Substitutions in a minibinder against ribosomal protein S27A

The target was 40S ribosomal protein S27A from Pentapetalae, possibly a single domain of it: MHKYDEALQEGMCCVVNGIFVKTSSGKTIALEVKCSDTIGNVKAMIQNKEGISPDEQVVIFNKMVPEDIDTLTYFYIKNESTLTLITKSKGDANICPDL

The starting design was a helical minibinder of 82 residues: SEREVIERVVEMLENAKKGNIEEAEREWEKLMDAVKKLSIEELEELIERLLKIRGSSEKFFEIMMMSLAVISYNIRRKERAQ

The predicted pose of the binder on its target:
């Protein structure tokens, strides 16, 4: 996988200023981001705006569930992309389906 | 199969080029399902084949990078399942 990751990084355009997060309540949150931000950074931004703990957040893009350490560019999350936020039920670890 | 995935990537590129975006989105879902069935070795070979496809439009770049990302994601998940 190492070689493929390098090729993906070299071929991507930098996401420049903003993305949207659609919550389970139907609210859409605008986030100011940069291409080096990670999913973990996004979860922290959501926490600042909505008060939802990052460990309760499941971020979904294009039917994939990126890990907190993944950068936005790795999944080709670009300017004005919309991510989906699902809040975990308390008491279960990660119930991330293989969708 | 690897051939099926390549064919769907090509179809997505052609549909997007013609402005048939809804049809490209339907092909994307079929591609994701096909990728899940492939072995790590097949997925690695598939990446090499996809990198040989040439294009210059923004839509070509978007479709290619998203396809490579999905394949890489599935390789990573399969490696962890071991």
């Amino acid at each position: 996988m190492h070689k493929y990751d390098e090729a993906l990084q070299e071929g991507m355009c930098c996401v420049v200023n903003g993305i949207f997060v659609k919550t389970s309540s139907g609210k859409t949150i605008a986030l100011e981001v940069k291409c080096s931000d990670t999913i973990g950074n996004v979860k922290a931004m959501i926490q600042n705006k909505e008060g939802i703990s990052p460990d309760e957040q499941v971020v979904i893009f294009n039917k994939m569930v990126p890990e907190d350490i993944d950068t936005l560019t790795y999944f080709y999350i670009k300017n004005e992309s919309t991510l989906t936020l699902i809040t975990k039920s308390k008491g279960d670890a990660n119930i991330c389906p293989d969708l | 199969s690897e051939r099926e995935v390549i064919e769907r990537v090509v179809e997505m590129l052609e549909n997007a080029k013609k402005g048939n975006i809804e049809e490209a989105e339907r092909e994307w879902e079929k591609l994701m399902d096909a990728v899940k069935k492939l072995s790590i070795e097949e997925l690695e070979e598939l990446i090499e084949r996809l990198l040989k496809i040439r294009g210059s439009s923004e839509k070509f770049f978007e479709i290619m990078m998203m396809s490579l990302a999905v394949i890489s994601y599935n390789i990573r998940r399969k490696e962890r399942a071991q």

The site on the target combined helical residues, including Y4, L8, Y74 and F75, with loop residues such as F61, M64 and Y76. Among these largely hydrophobic side chains lay charged ones, including K63, E67, D70, K78 and D98. All structures and effects described here came from a prediction model rather than experiments, and real binding may differ.

Each round altered the best design so far, called the parent sequence. Round 1 made E44→V + F61→I + R76→K, the first in binder helix 3 and the others in helix 4. The starting design could not be placed reliably on the target, so the old residues had no known partners. The combination weakened predicted binding and was dropped. The variant could not be placed either, leaving no contacts to explain why.

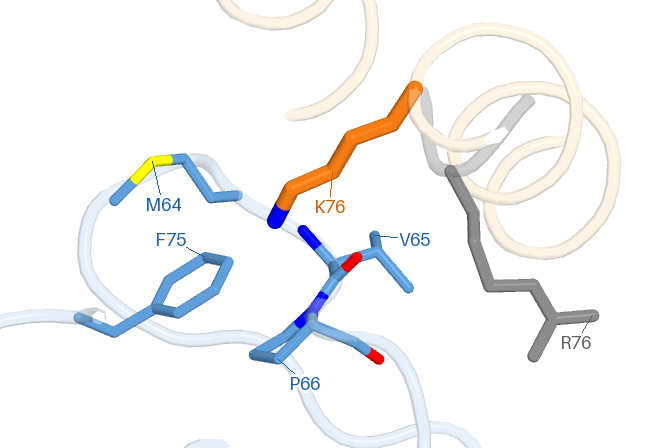
Binder R76→K near target M64, V65, P66 and F75, with the old side chain gray, the new one orange and target residues blue. Here and below, any dashes link polar atoms that lie close in one sampled model; only those that persist from model to model count as bonds in the text.

Round 2 tried M66→F in helix 4, exchanging a flexible side chain of unknown contacts for an aromatic ring. What it did was reduce modelled binding. The binder's placement stayed uncertain, and the parent sequence was kept.

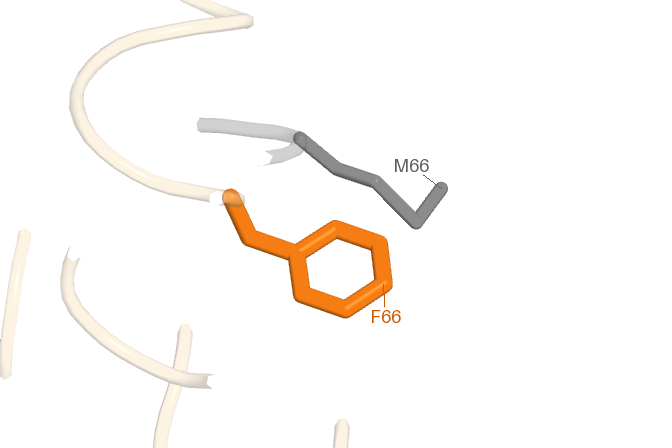
Binder M66→F, with no target residue near enough to draw.

Round 3 shrank two side chains with no established partners through W28→F + E44→D, in helices 2 and 3. Given this pair, the model expected diminished binding. No dependable interface emerged to suggest a cause, and both were discarded.

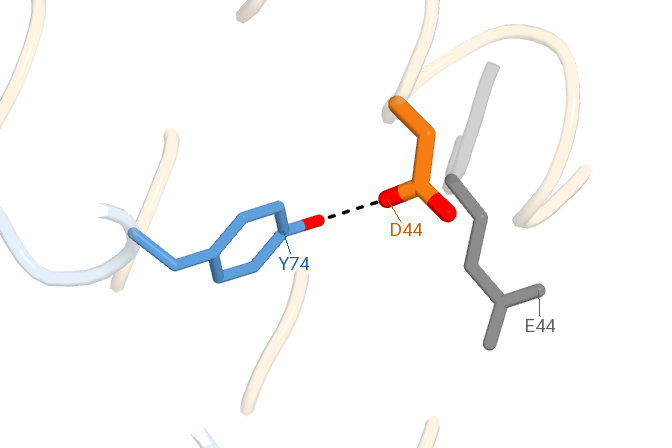
Binder E44→D beside target Y74.

Round 4 made A69→L, enlarging a small helix 4 residue whose contacts were also unresolved. The substitution weakened predicted binding. The added hydrophobic bulk did not settle the binder onto the target, and alanine stayed.

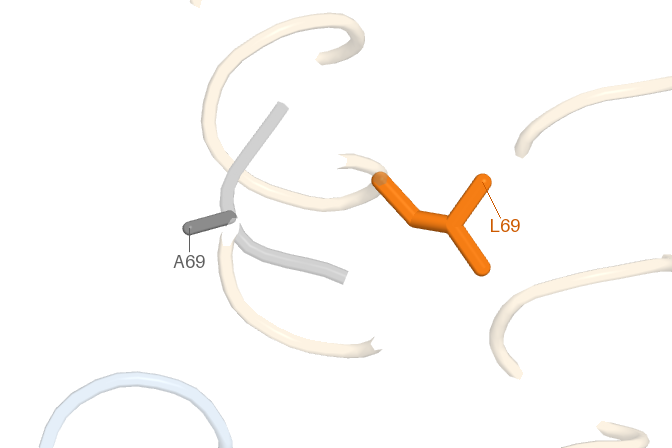
Binder A69→L, with no target residue within drawing distance.

Round 5 combined E44→D + E62→M + A69→R, again at positions without known partners, and made helix 4 more positive. Its effect was to reduce computed binding. With the complex still uncertain, no single substitution could be blamed, and none was kept.

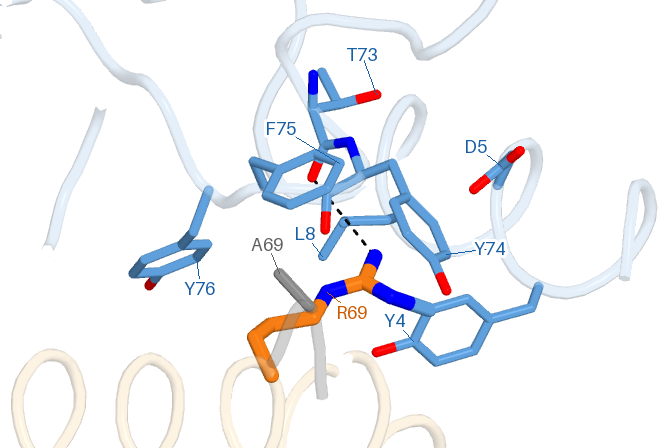
Binder A69→R among target Y4, D5, L8, Y74, F75 and Y76.

Round 6 tried binder F61→M, replacing a helix 4 ring of undetermined contacts with a flexible chain. Here the model expected improved binding, and the variant became the parent sequence. The binder now had a well-defined position, although its M61 only grazed target Y76. Removing the rigid ring may have let the helix settle, but the contacts did not establish that. Isoleucine here had brought no such gain in round 1, perhaps because of its branching or the accompanying substitutions.

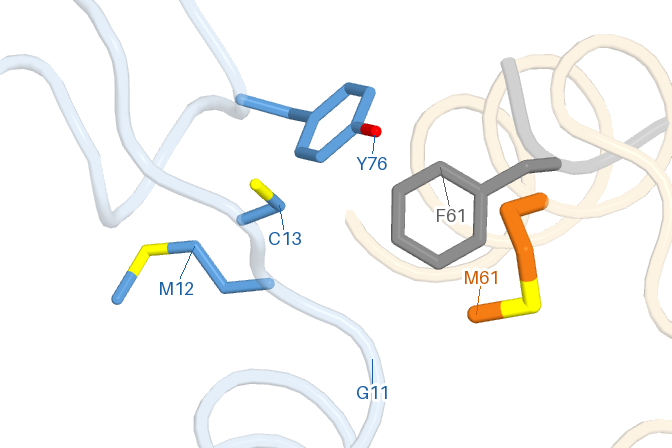
Binder F61→M near target G11, M12, C13 and Y76.

Round 7 made M65→F + S72→Y in helix 4. Binder M65 had rested against target L8 and Y76, while S72 touched target Y4 and hydrogen-bonded to Y74. The pair weakened predicted binding and was dropped. The binder lost its defined placement, possibly because one or both rings were too large for these occupied spaces.

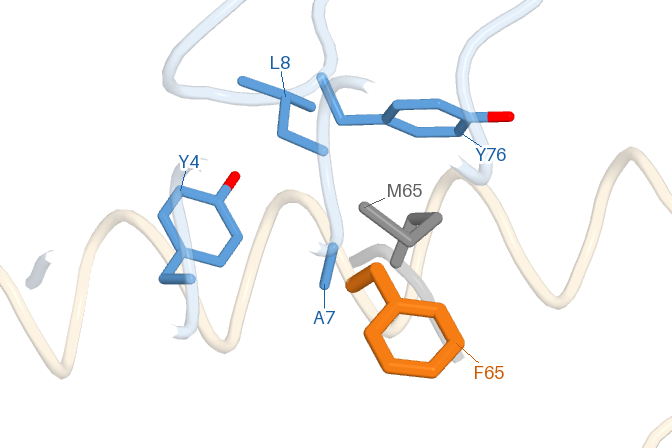
Binder M65→F near target Y4, A7, L8 and Y76.

Round 8 tried E29→A + E62→K. Binder E29, in helix 2, had formed a salt bridge with target K63, and E62 had formed another with target K78 while lying against Y76. What the pair did was reduce expected binding, so the parent sequence stood. Placement again became unreliable. Removing one acid and reversing the other probably spoiled the charge match to the two lysines.

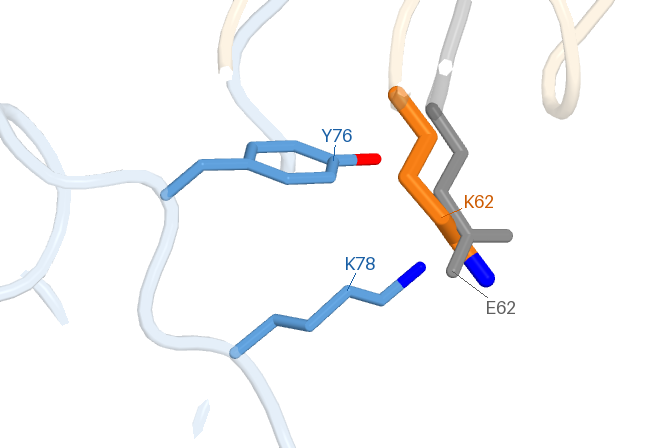
Binder E62→K beside target Y76 and K78.

Round 9 made E62→D + A69→V + S72→N along helix 4. Binder E62 had engaged target Y76 and K78, A69 had touched target F75, and S72 had met target Y4 and Y74. Given these substitutions, the model expected greatly improved binding, and all three were carried forward.

D62 kept the salt bridge and hydrogen-bonded to target Y76, V69 reached target Y4 and M64 as well as F75, and N72 preserved serine's contacts. Binder M66 gained target F61 and N62, while binder W28 left N62. Valine plausibly filled a hydrophobic space better than alanine, though its share was not isolated. The longer leucine and arginine had been tried there only in a parent sequence with no settled placement.

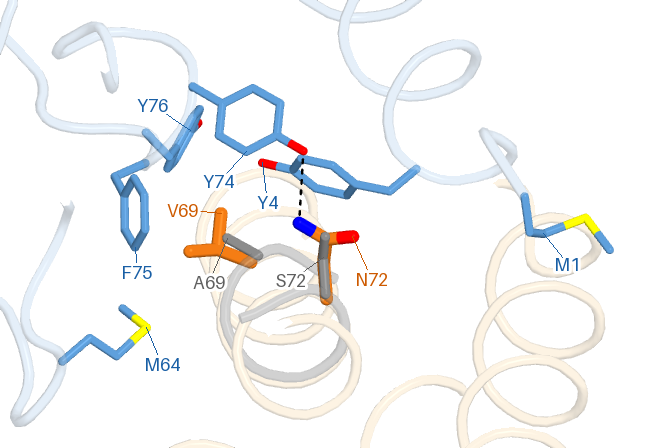
Binder A69→V and S72→N among target Y4, M64, Y74, F75 and Y76.

Round 10 combined E44→W + L51→V + Y73→M. In helix 3, E44 had no consistent partner and L51 only brushed target K3 and A7. In helix 4, Y73 lay against target M64 and F75 and hydrogen-bonded to the backbone of V65. The set sharply weakened predicted binding and was rejected. The binder could no longer be placed with confidence. Loss of the tyrosine was a likely contributor, although the helix 3 substitutions may also have mattered.

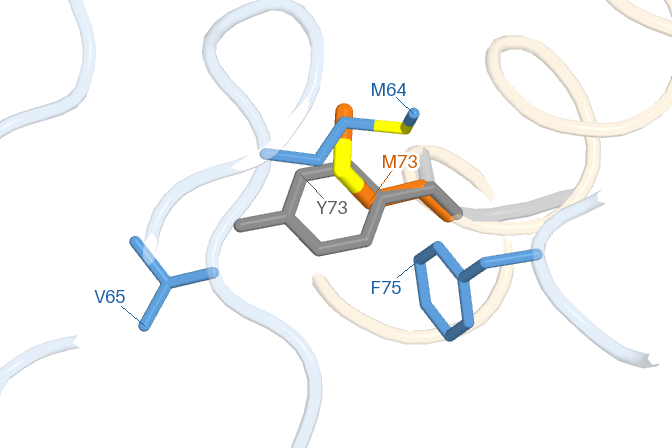
Binder Y73→M near target M64, V65 and F75.

Round 11 made Y73→L alone, replacing that same ring and its backbone-bonding hydroxyl. The effect was a large reduction in modelled binding, and tyrosine stayed. Leucine still touched target M64 and F75 and added L99, but the hydrogen bond vanished and binder V70 lost target M64. New contacts from binder K36 to target L99 and binder E58 to target K78 did not compensate. Hydrophobic contact alone seemed insufficient here.

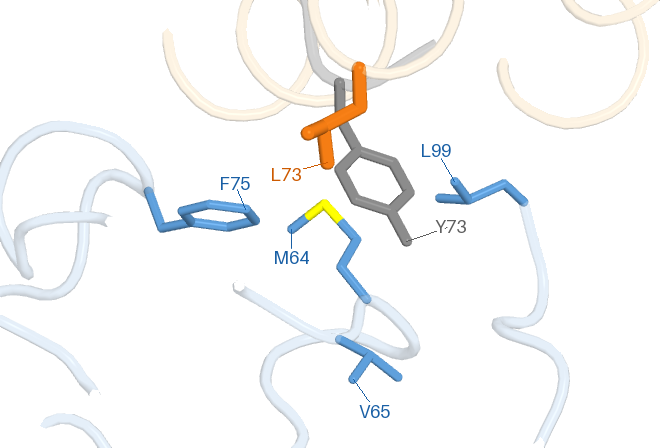
Binder Y73→L among target M64, V65, F75 and L99.

Round 12 tried R80→Y near the end of helix 4, where arginine had formed a salt bridge with target E67. The model expected greatly diminished binding, and the substitution was dropped. Tyrosine found no lasting partner, although binder I47 picked up target K3. The charge pair probably helped secure this end of the helix.

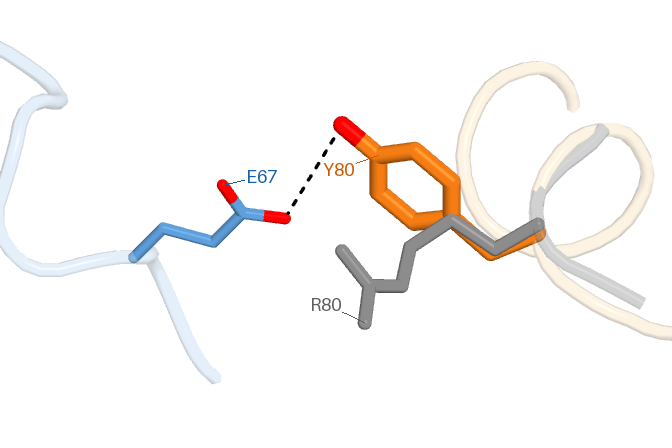
Binder R80→Y beside target E67.

Round 13 made E44→G, removing a helix 3 side chain that had no regular contact with the target. It had essentially no effect on predicted binding, and the parent sequence was retained. Glycine made no lasting contact either, suggesting that the position contributed little in this arrangement.

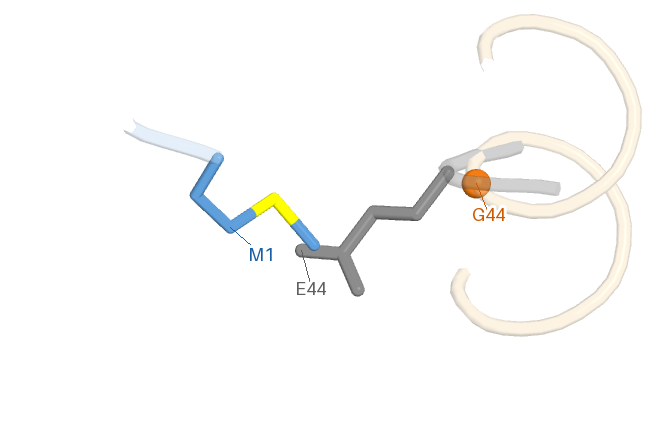
Binder E44→G near target M1.

Round 14 tried Y73→F, keeping the ring that met target M64 and F75 but removing the hydroxyl that bonded to the V65 backbone. What this did was reduce computed binding, so it was not kept. Phenylalanine touched all three residues without the hydrogen bond. The penalty was smaller than leucine's, suggesting that both ring and hydroxyl contributed.

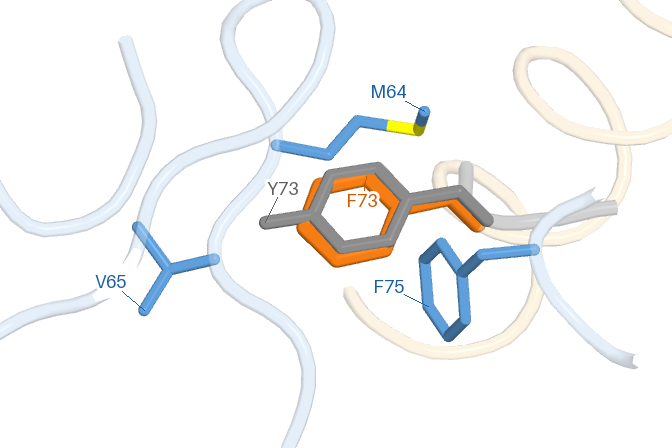
Binder Y73→F beside target M64, V65 and F75.

Round 15 made M66→F + V70→Y in helix 4. Binder M66 had contacted target F61, N62 and Y76, and V70 had touched target M64. Given the pair, the model expected improved binding, and this became the parent sequence.

F66 lay against target F61 and Y76, and Y70 kept M64. The binder shifted, bringing its M32 onto target K63 and its E44 and I47 onto target Y4. The rings may have fitted this hydrophobic patch more fully. Since M66→F alone had been unfavorable in round 2, any benefit from it probably depended on Y70 or the intervening substitutions.

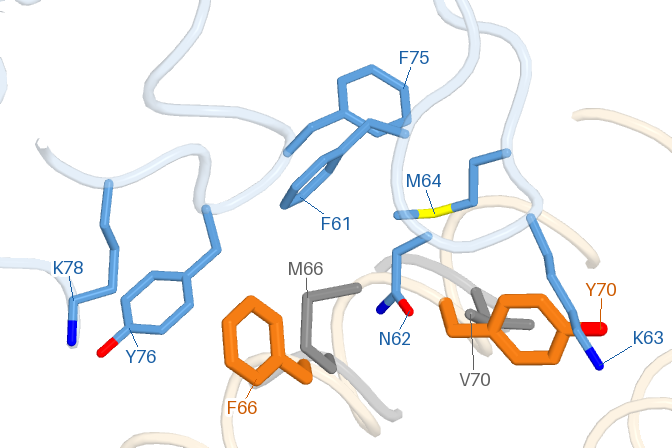
Binder M66→F and V70→Y near target F61, N62, K63, M64, F75 and Y76.

Round 16 tried F66→E + I75→M in helix 4, where F66 had met target F61 and Y76 and I75 had touched target Y4. The pair greatly weakened predicted binding and was discarded. E66 retained only Y76, and M75 had no stable partner. The binder moved, gaining helix 3 contacts with target A7, L8 and Y74 but losing helix 2 contacts with target K63 and the L99 backbone. A charge beside the aromatic patch was a plausible cause, as was the loss of isoleucine's packing.

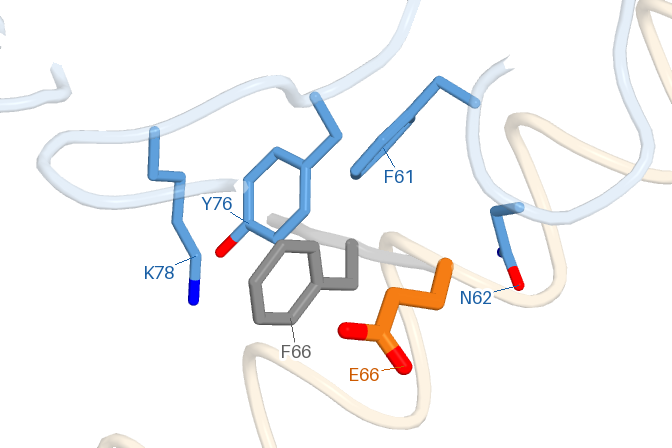
Binder F66→E near target F61, N62, Y76 and K78.

The best design came from round 15 and carried F61→M + E62→D + M66→F + A69→V + V70→Y + S72→N. It had a confidently modelled interface and was predicted to bind far better than the start.

Its sequence was: SEREVIERVVEMLENAKKGNIEEAEREWEKLMDAVKKLSIEELEELIERLLKIRGSSEKFMDIMMFSLVYINYNIRRKERAQ

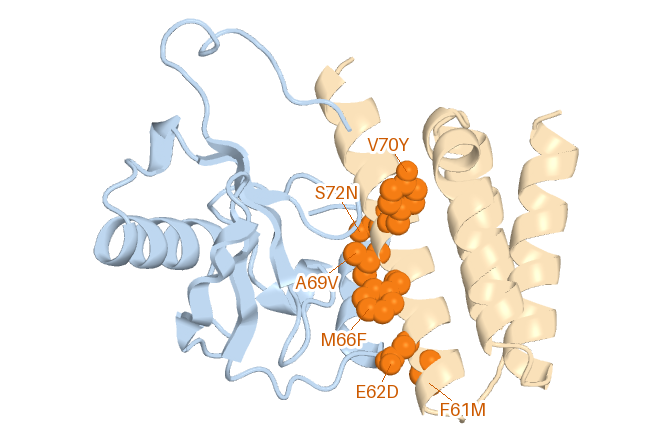
The whole final complex, with the target pale blue, the binder pale orange and side chains differing from the start as orange spheres.

Overall, the predictions favored a binder whose helix 4 offered a hydrophobic face: M65 against target M12 and Y76, an aromatic residue at 66 against target F61 and Y76, a compact valine at 69 against target M64 and F75, and Y70 against M64. Single substitutions gave the clearest support for methionine over phenylalanine at binder position 61, tyrosine at 73 to reach the target V65 backbone, and arginine at 80 to pair with target E67. Around that face, the preferred design set acids at 29 and 62 opposite target K63 and K78, bases at 36, 76 and 77 opposite target D98 or D70, and a small polar residue at 72 to bond with target Y74, while helix 3 and I75 covered target Y4. The predictions disfavored stripping the ring or hydroxyl from binder Y73 and breaking the tested salt bridges. Less certainly, because these came in combinations, they also disfavored bulky rings at 65 and 72 and an acid at 66.